# Nanobody variants against the BRCT domain of Mycoplasma pneumoniae DNA ligase

The starting design is a nanobody that rests its CDR2 and CDR3 loops on a largely hydrophobic patch of the BRCT domain of Mycoplasma pneumoniae DNA ligase.

Target: DTASIYFQKSFVITGSFPISRDTIKNLLVNKYDCRFTNNVTSKVDFVLAGIKATPRKLEQAKALNIPIINE

Starting design: EVQLVESGGGLVQPGRSLTLSCAASGFSVSNYNQGWYRQAPGKQRELVAAIFLGALLYADSVKGRFTISRDNAKNSIYLQMNSLRPEDTALYYCAAIRLGGGGPDYWGQGTQVTVSS

This is the structural model for those sequences.
Amino acid sequence: DTASIYFQKSFVITGSFPISRDTIKNLLVNKYDCRFTNNVTSKVDFVLAGIKATPRKLEQAKALNIPIINE
Amino acid sequence: EVQLVESGGGLVQPGRSLTLSCAASGFSVSNYNQGWYRQAPGKQRELVAAIFLGALLYADSVKGRFTISRDNAKNSIYLQMNSLRPEDTALYYCAAIRLGGGGPDYWGQGTQVTVSS
């Protein structure tokens, strides 16, 4: 979906979700042609945070003004 | 106040179809991820289908048979269930899901689907 704010964006995923992380990654890659990396850097567009998300990754996202999607 | 109200369940023969509806009030379905879960007697509640950040997810057991959809104008989500099997018999729940909550924040009361000869 090329109209989405998520199209071709880079994500970091952290924490626990009601569905597996691999399933989430595959869904979003297929839908939005996005990418997932393990580390929060200035190149990351969104951090997708579930419960018990890693505090260091959340702190890094805040420091870099990267939006955290946790609804 | 948030409410989710499921409807459309019933008793049907194997191979038949049902459409479940879930009417939401107190929030906009466009602002949440949504899912359909089911629970058979003696089993844990399981995810059947979800809309997750706009992407559609299905349990392996229902792929190709069930379709989840959302109608933002009616503030509703739906589950089209085709080619129903006895193992689909369960109480079906609509849920609104926040990512940071680790699971559904809000549940409906459920609608019973019974698939039997």

Numbering is sequential along each chain, not by an antibody scheme. In CDR2, F52 contacts target I19 and I24, while L53 meets target L28 and L48 and hydrogen-bonds through its backbone to target Y32. Binder A55 and L57 lie along the target helix bearing L27. In CDR3, I97 meets target P18, and L99 sits among target F17, L48, I69 and N70. All structures and outcomes here are computed predictions, not measurements.

## 1. L57Y

The CDR2 edit L57Y is predicted to improve binding greatly and gives the new working design. Tyrosine meets the same target residues as leucine, I19, T23 and L27, so its broad ring probably covers them more fully.

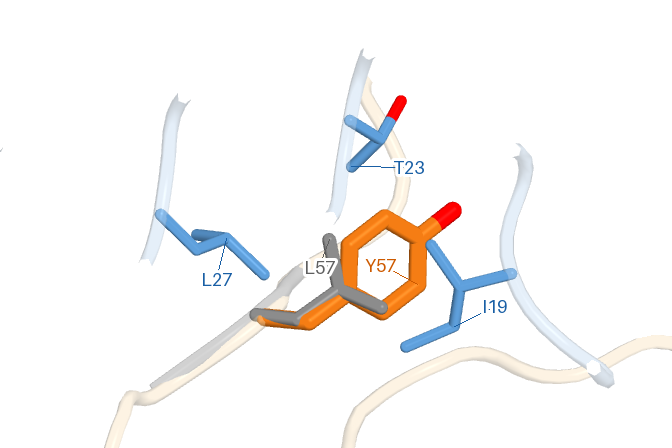
L57Y beside target I19, T23 and L27, with the old side chain gray, the new one orange and target residues blue. The close-ups each come from a single predicted structure, whose polar contacts are dashed; the description keeps to bonds found in a majority of the models.

## 2. A55D+R98N+G100L

A55D+R98N+G100L underperforms severely in silico and is dropped. The variant cannot be placed reliably on the target. R98N removes a salt bridge to target E71, and A55D may force a charge against target L27, but neither is tested alone.

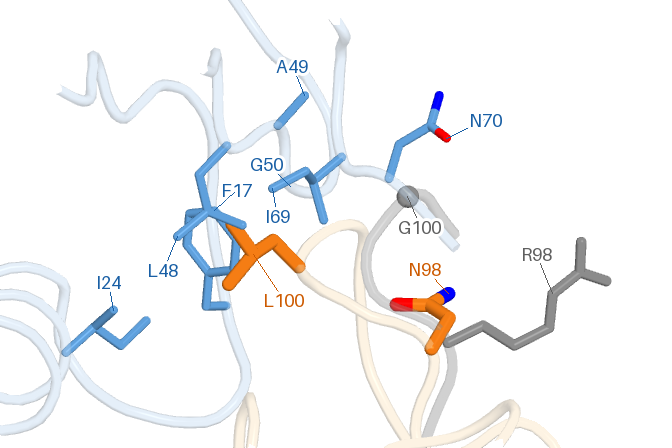
R98N+G100L overlaid on the working design's pose, near target F17, L48, I69 and N70.

## 3. L53V+I97L+G101N

With L53V+I97L+G101N, predicted binding is about level, and the working design stays. The shorter V53 keeps target Y6 and L28 but no longer reaches L48. CDR3 gives up faint contacts and a backbone hydrogen bond to target N70, with no evident net cost.

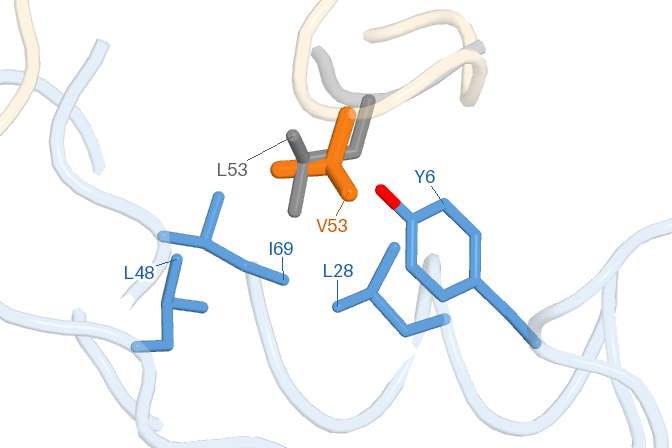
L53V among target Y6, L28, L48 and I69.

## 4. F52G+I97L+L99V

F52G+I97L+L99V comes out far behind in the prediction and is discarded. No dependable binding geometry emerges. Shrinking the side chains that cover target I19 and F17 plausibly undermines both loops at once.

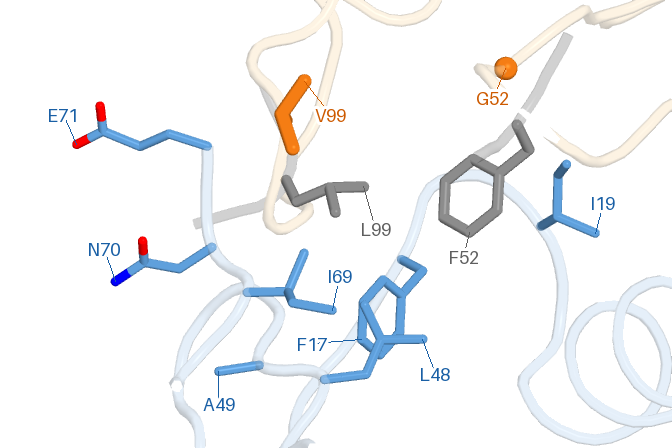
F52G+L99V superimposed on the working design's pose, near target F17, I19 and I69.

## 5. L56W+I97L

L56W+I97L is predicted to bind much worse and is not kept. In CDR2, L56 only grazes target L27, whereas tryptophan lies against target K31. Binder L97 contacts target P18 more fully, so the contacts do not explain the loss.

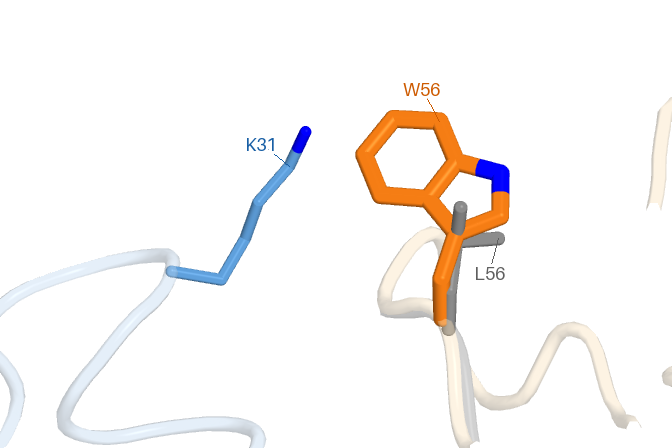
L56W beside target K31.

## 6. I97L

Alone, I97L leaves predicted binding essentially unchanged and is not adopted. It trades a marginal contact with target P18 for one with E71. This points to the bulky tryptophan as the likely problem in step 5.

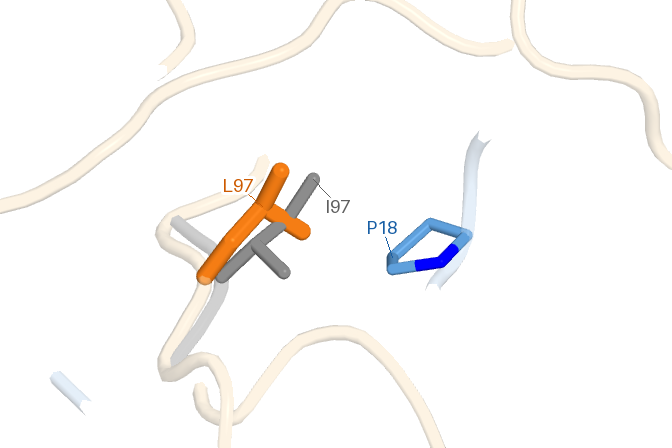
I97L beside target P18.

## 7. F52M+L99I

F52M+L99I is predicted to impair binding, so the working design stands. Methionine leaves target I19 and I24 and merely brushes L28. Isoleucine keeps target I69 but loses F17 and N70, and binder G100 loses its backbone bond to target N70. Thinner packing in either loop could be responsible.

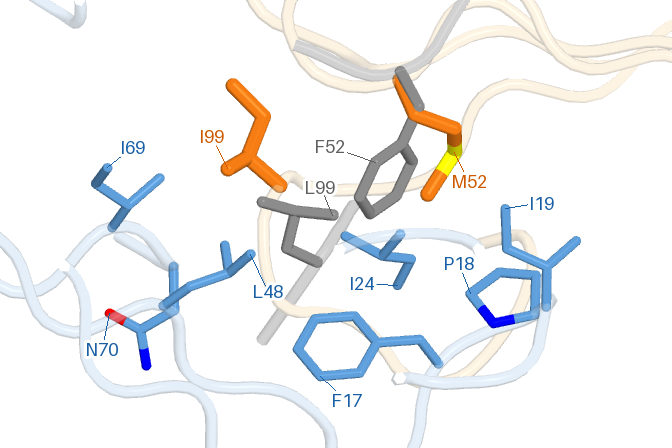
F52M+L99I with target F17, I19, I24, I69 and N70.

## 8. V29F

V29F makes no appreciable difference in silico and is left out. Neither side chain at this CDR1 position has a lasting contact with the target.

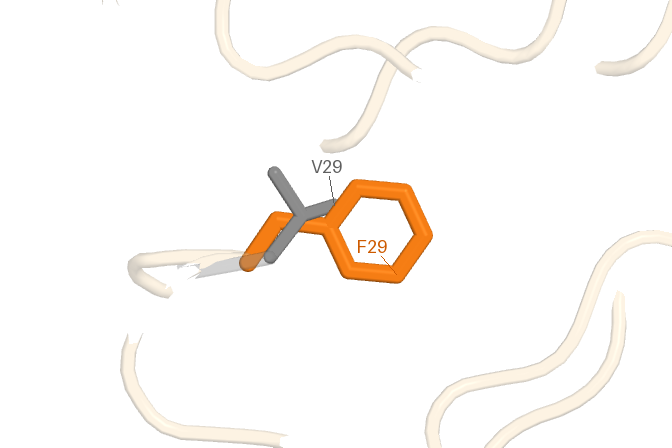
V29F, with no target residue close enough to draw.

## 9. Y32R+R98A

Y32R+R98A comes out ahead in the prediction and is carried forward. The salt bridge from binder R98 to target E71 disappears, and R32 in CDR1 only skims that glutamate. However, binder N33 and L99 gain hydrogen bonds to the target backbone at E71 and N70, respectively, and L99 reaches target L48. The small alanine may let the chains settle closer, although the edits are not separated.

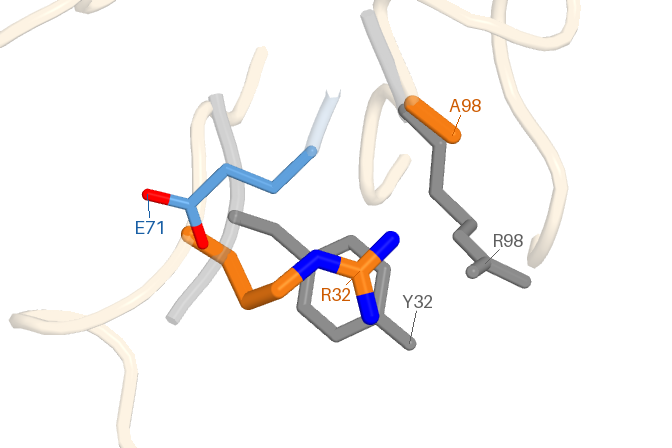
Y32R+R98A near target E71.

## 10. L53F+G54A+G100R

L53F+G54A+G100R underperforms in silico and is set aside. F53 adds target I69, R100 leans on target N70, and A54 remains peripheral. Both hydrogen bonds gained in step 9 vanish, suggesting that the added bulk shifts the binder.

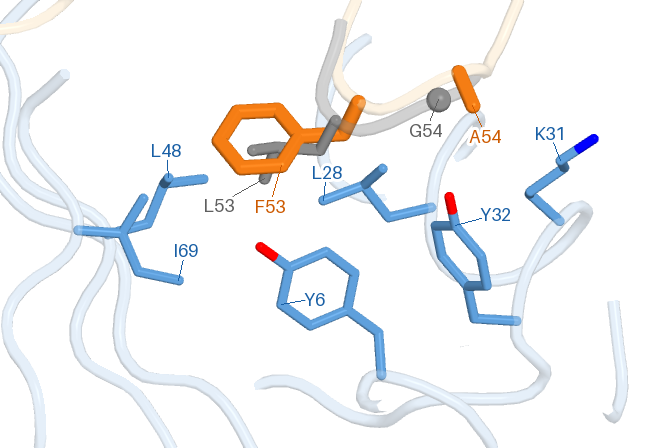
L53F+G54A with target Y6, L28, K31, Y32, L48 and I69.

## 11. F52L

F52L is predicted to bind better and joins the working design. Its contact moves from target I24 to I19, while binder L99 loses packing against target L48 and N70. Leucine may fit this hydrophobic spot more comfortably, though the contacts alone do not account for the gain.

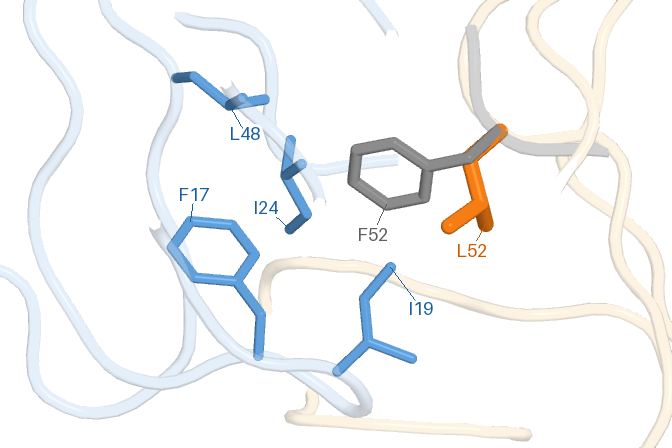
F52L among target F17, I19, I24 and L48.

## 12. Q34M+G100K+G101R

Q34M+G100K+G101R outperforms the working design in silico and replaces it. K100 keeps the backbone bond to target N70, packs against that residue and forms a salt bridge with target E71. Binder L99 gains a backbone bond to target I51. M34 makes no stable contact and R101 only grazes target I51, so the lysine is a plausible but unproven source of the gain.

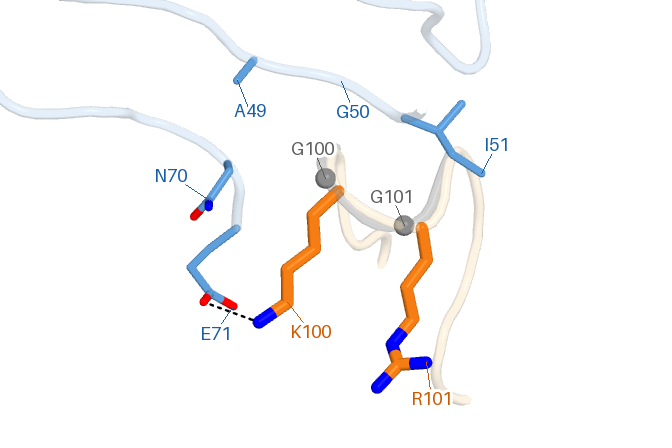
G100K+G101R near target I51, N70 and E71.

## 13. L53I+L99N

L53I+L99N is predicted to impair binding sharply and is dropped. The modelled complex is too uncertain to assign contacts. Both leucines engage hydrophobic target residues, and polar asparagine is probably a poor partner for target F17.

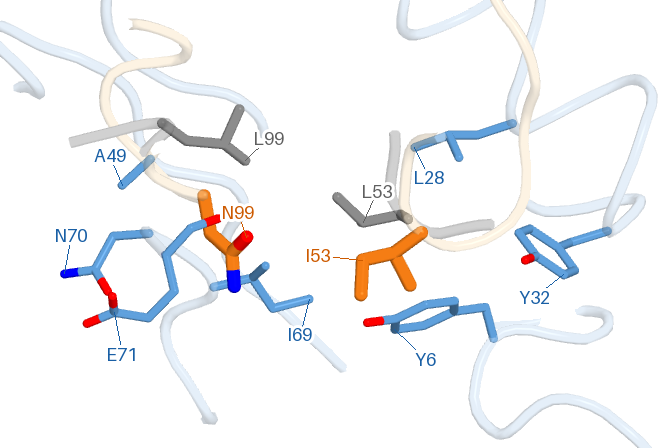
L53I+L99N overlaid on the working design's pose, near target Y6, L28, I69 and N70.

## 14. L53I+G102M

The prediction puts L53I+G102M far behind, and neither edit is retained. I53 loses target I69. In CDR3, M102 presses against target I51, and L99 loses its backbone bond there. Either loss may outweigh a new hydrogen bond from binder G54 to target K31.

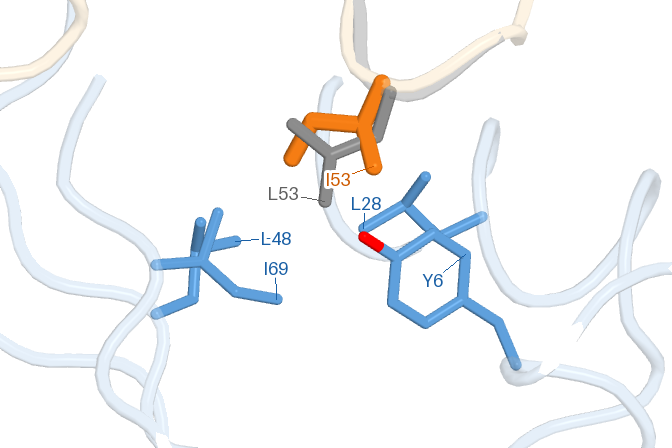
L53I among target Y6, L28, L48 and I69.

## 15. V29I+A55L+K100T

V29I+A55L+K100T underperforms by a wide margin in silico and is discarded. I29 stays out of contact, while L55 spreads onto target L28 and Y32. T100 adds a hydrogen bond to target N70 but forfeits the E71 salt bridge. Binder L53 also loses target I69, and L99 its bond to target I51. Crowding at the helix and the missing charge are both possible causes.

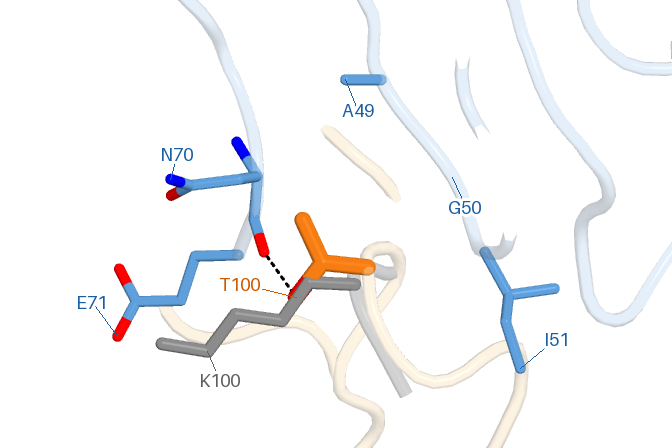
K100T near target I51, N70 and E71.

## 16. L52Y+G54A

L52Y+G54A is predicted to bind far worse, leaving the working design unchanged. Tyrosine contacts target P18 and I24 instead of I19, and binder L53 loses target I69. The larger, more polar ring may displace CDR2. A54 still only brushes the target, but losing glycine could strain the loop.

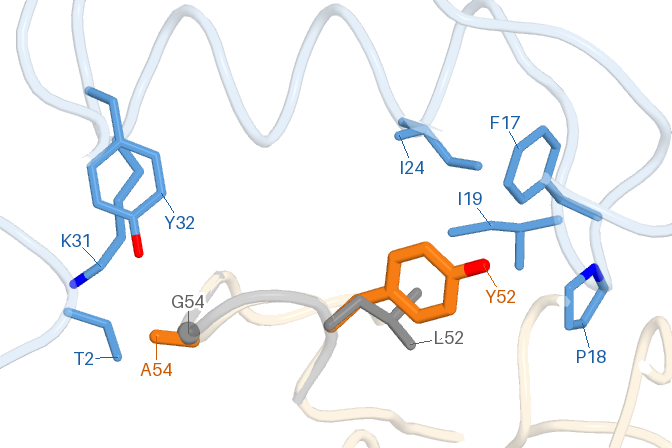
L52Y+G54A with target P18, I19, I24, K31 and Y32.

## The final design and what the predictions favor

The best design in the series comes from step 12. It carries Y32R+Q34M+F52L+L57Y+R98A+G100K+G101R, has a confidently modelled interface and is predicted to bind far better than the start.

Final design: EVQLVESGGGLVQPGRSLTLSCAASGFSVSNRNMGWYRQAPGKQRELVAAILLGALYYADSVKGRFTISRDNAKNSIYLQMNSLRPEDTALYYCAAIALKRGGPDYWGQGTQVTVSS

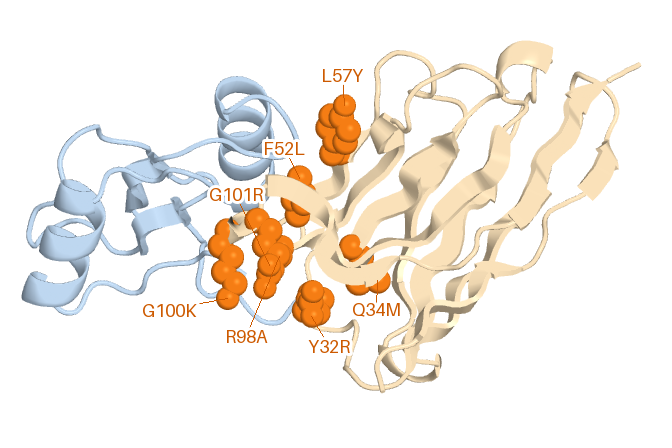
The final complex, with the target pale blue, the binder pale orange and side chains that differ from the start as orange spheres.

The predictions favor a closely fitted hydrophobic CDR2. Single edits support tyrosine at binder position 57, over target I19, T23 and L27, and leucine at 52, against target I19. Binder L53 covers target Y6, L28, L48 and I69, and the small A55 fits beside the helix.

In CDR3, they favor leucine at 99 against target F17, lysine at 100 paired with target E71, and backbone hydrogen bonds to target I51 and N70. Alanine at 98 accompanies a further bond from binder N33 to target E71. These preferences rest on combined edits and are less certain.

The predictions disfavor tryptophan at binder position 56, along with combinations that put charge or bulk at 55, replace G54 or replace L99. Extra contacts from larger side chains tend not to pay when backbone hydrogen bonds are lost with them.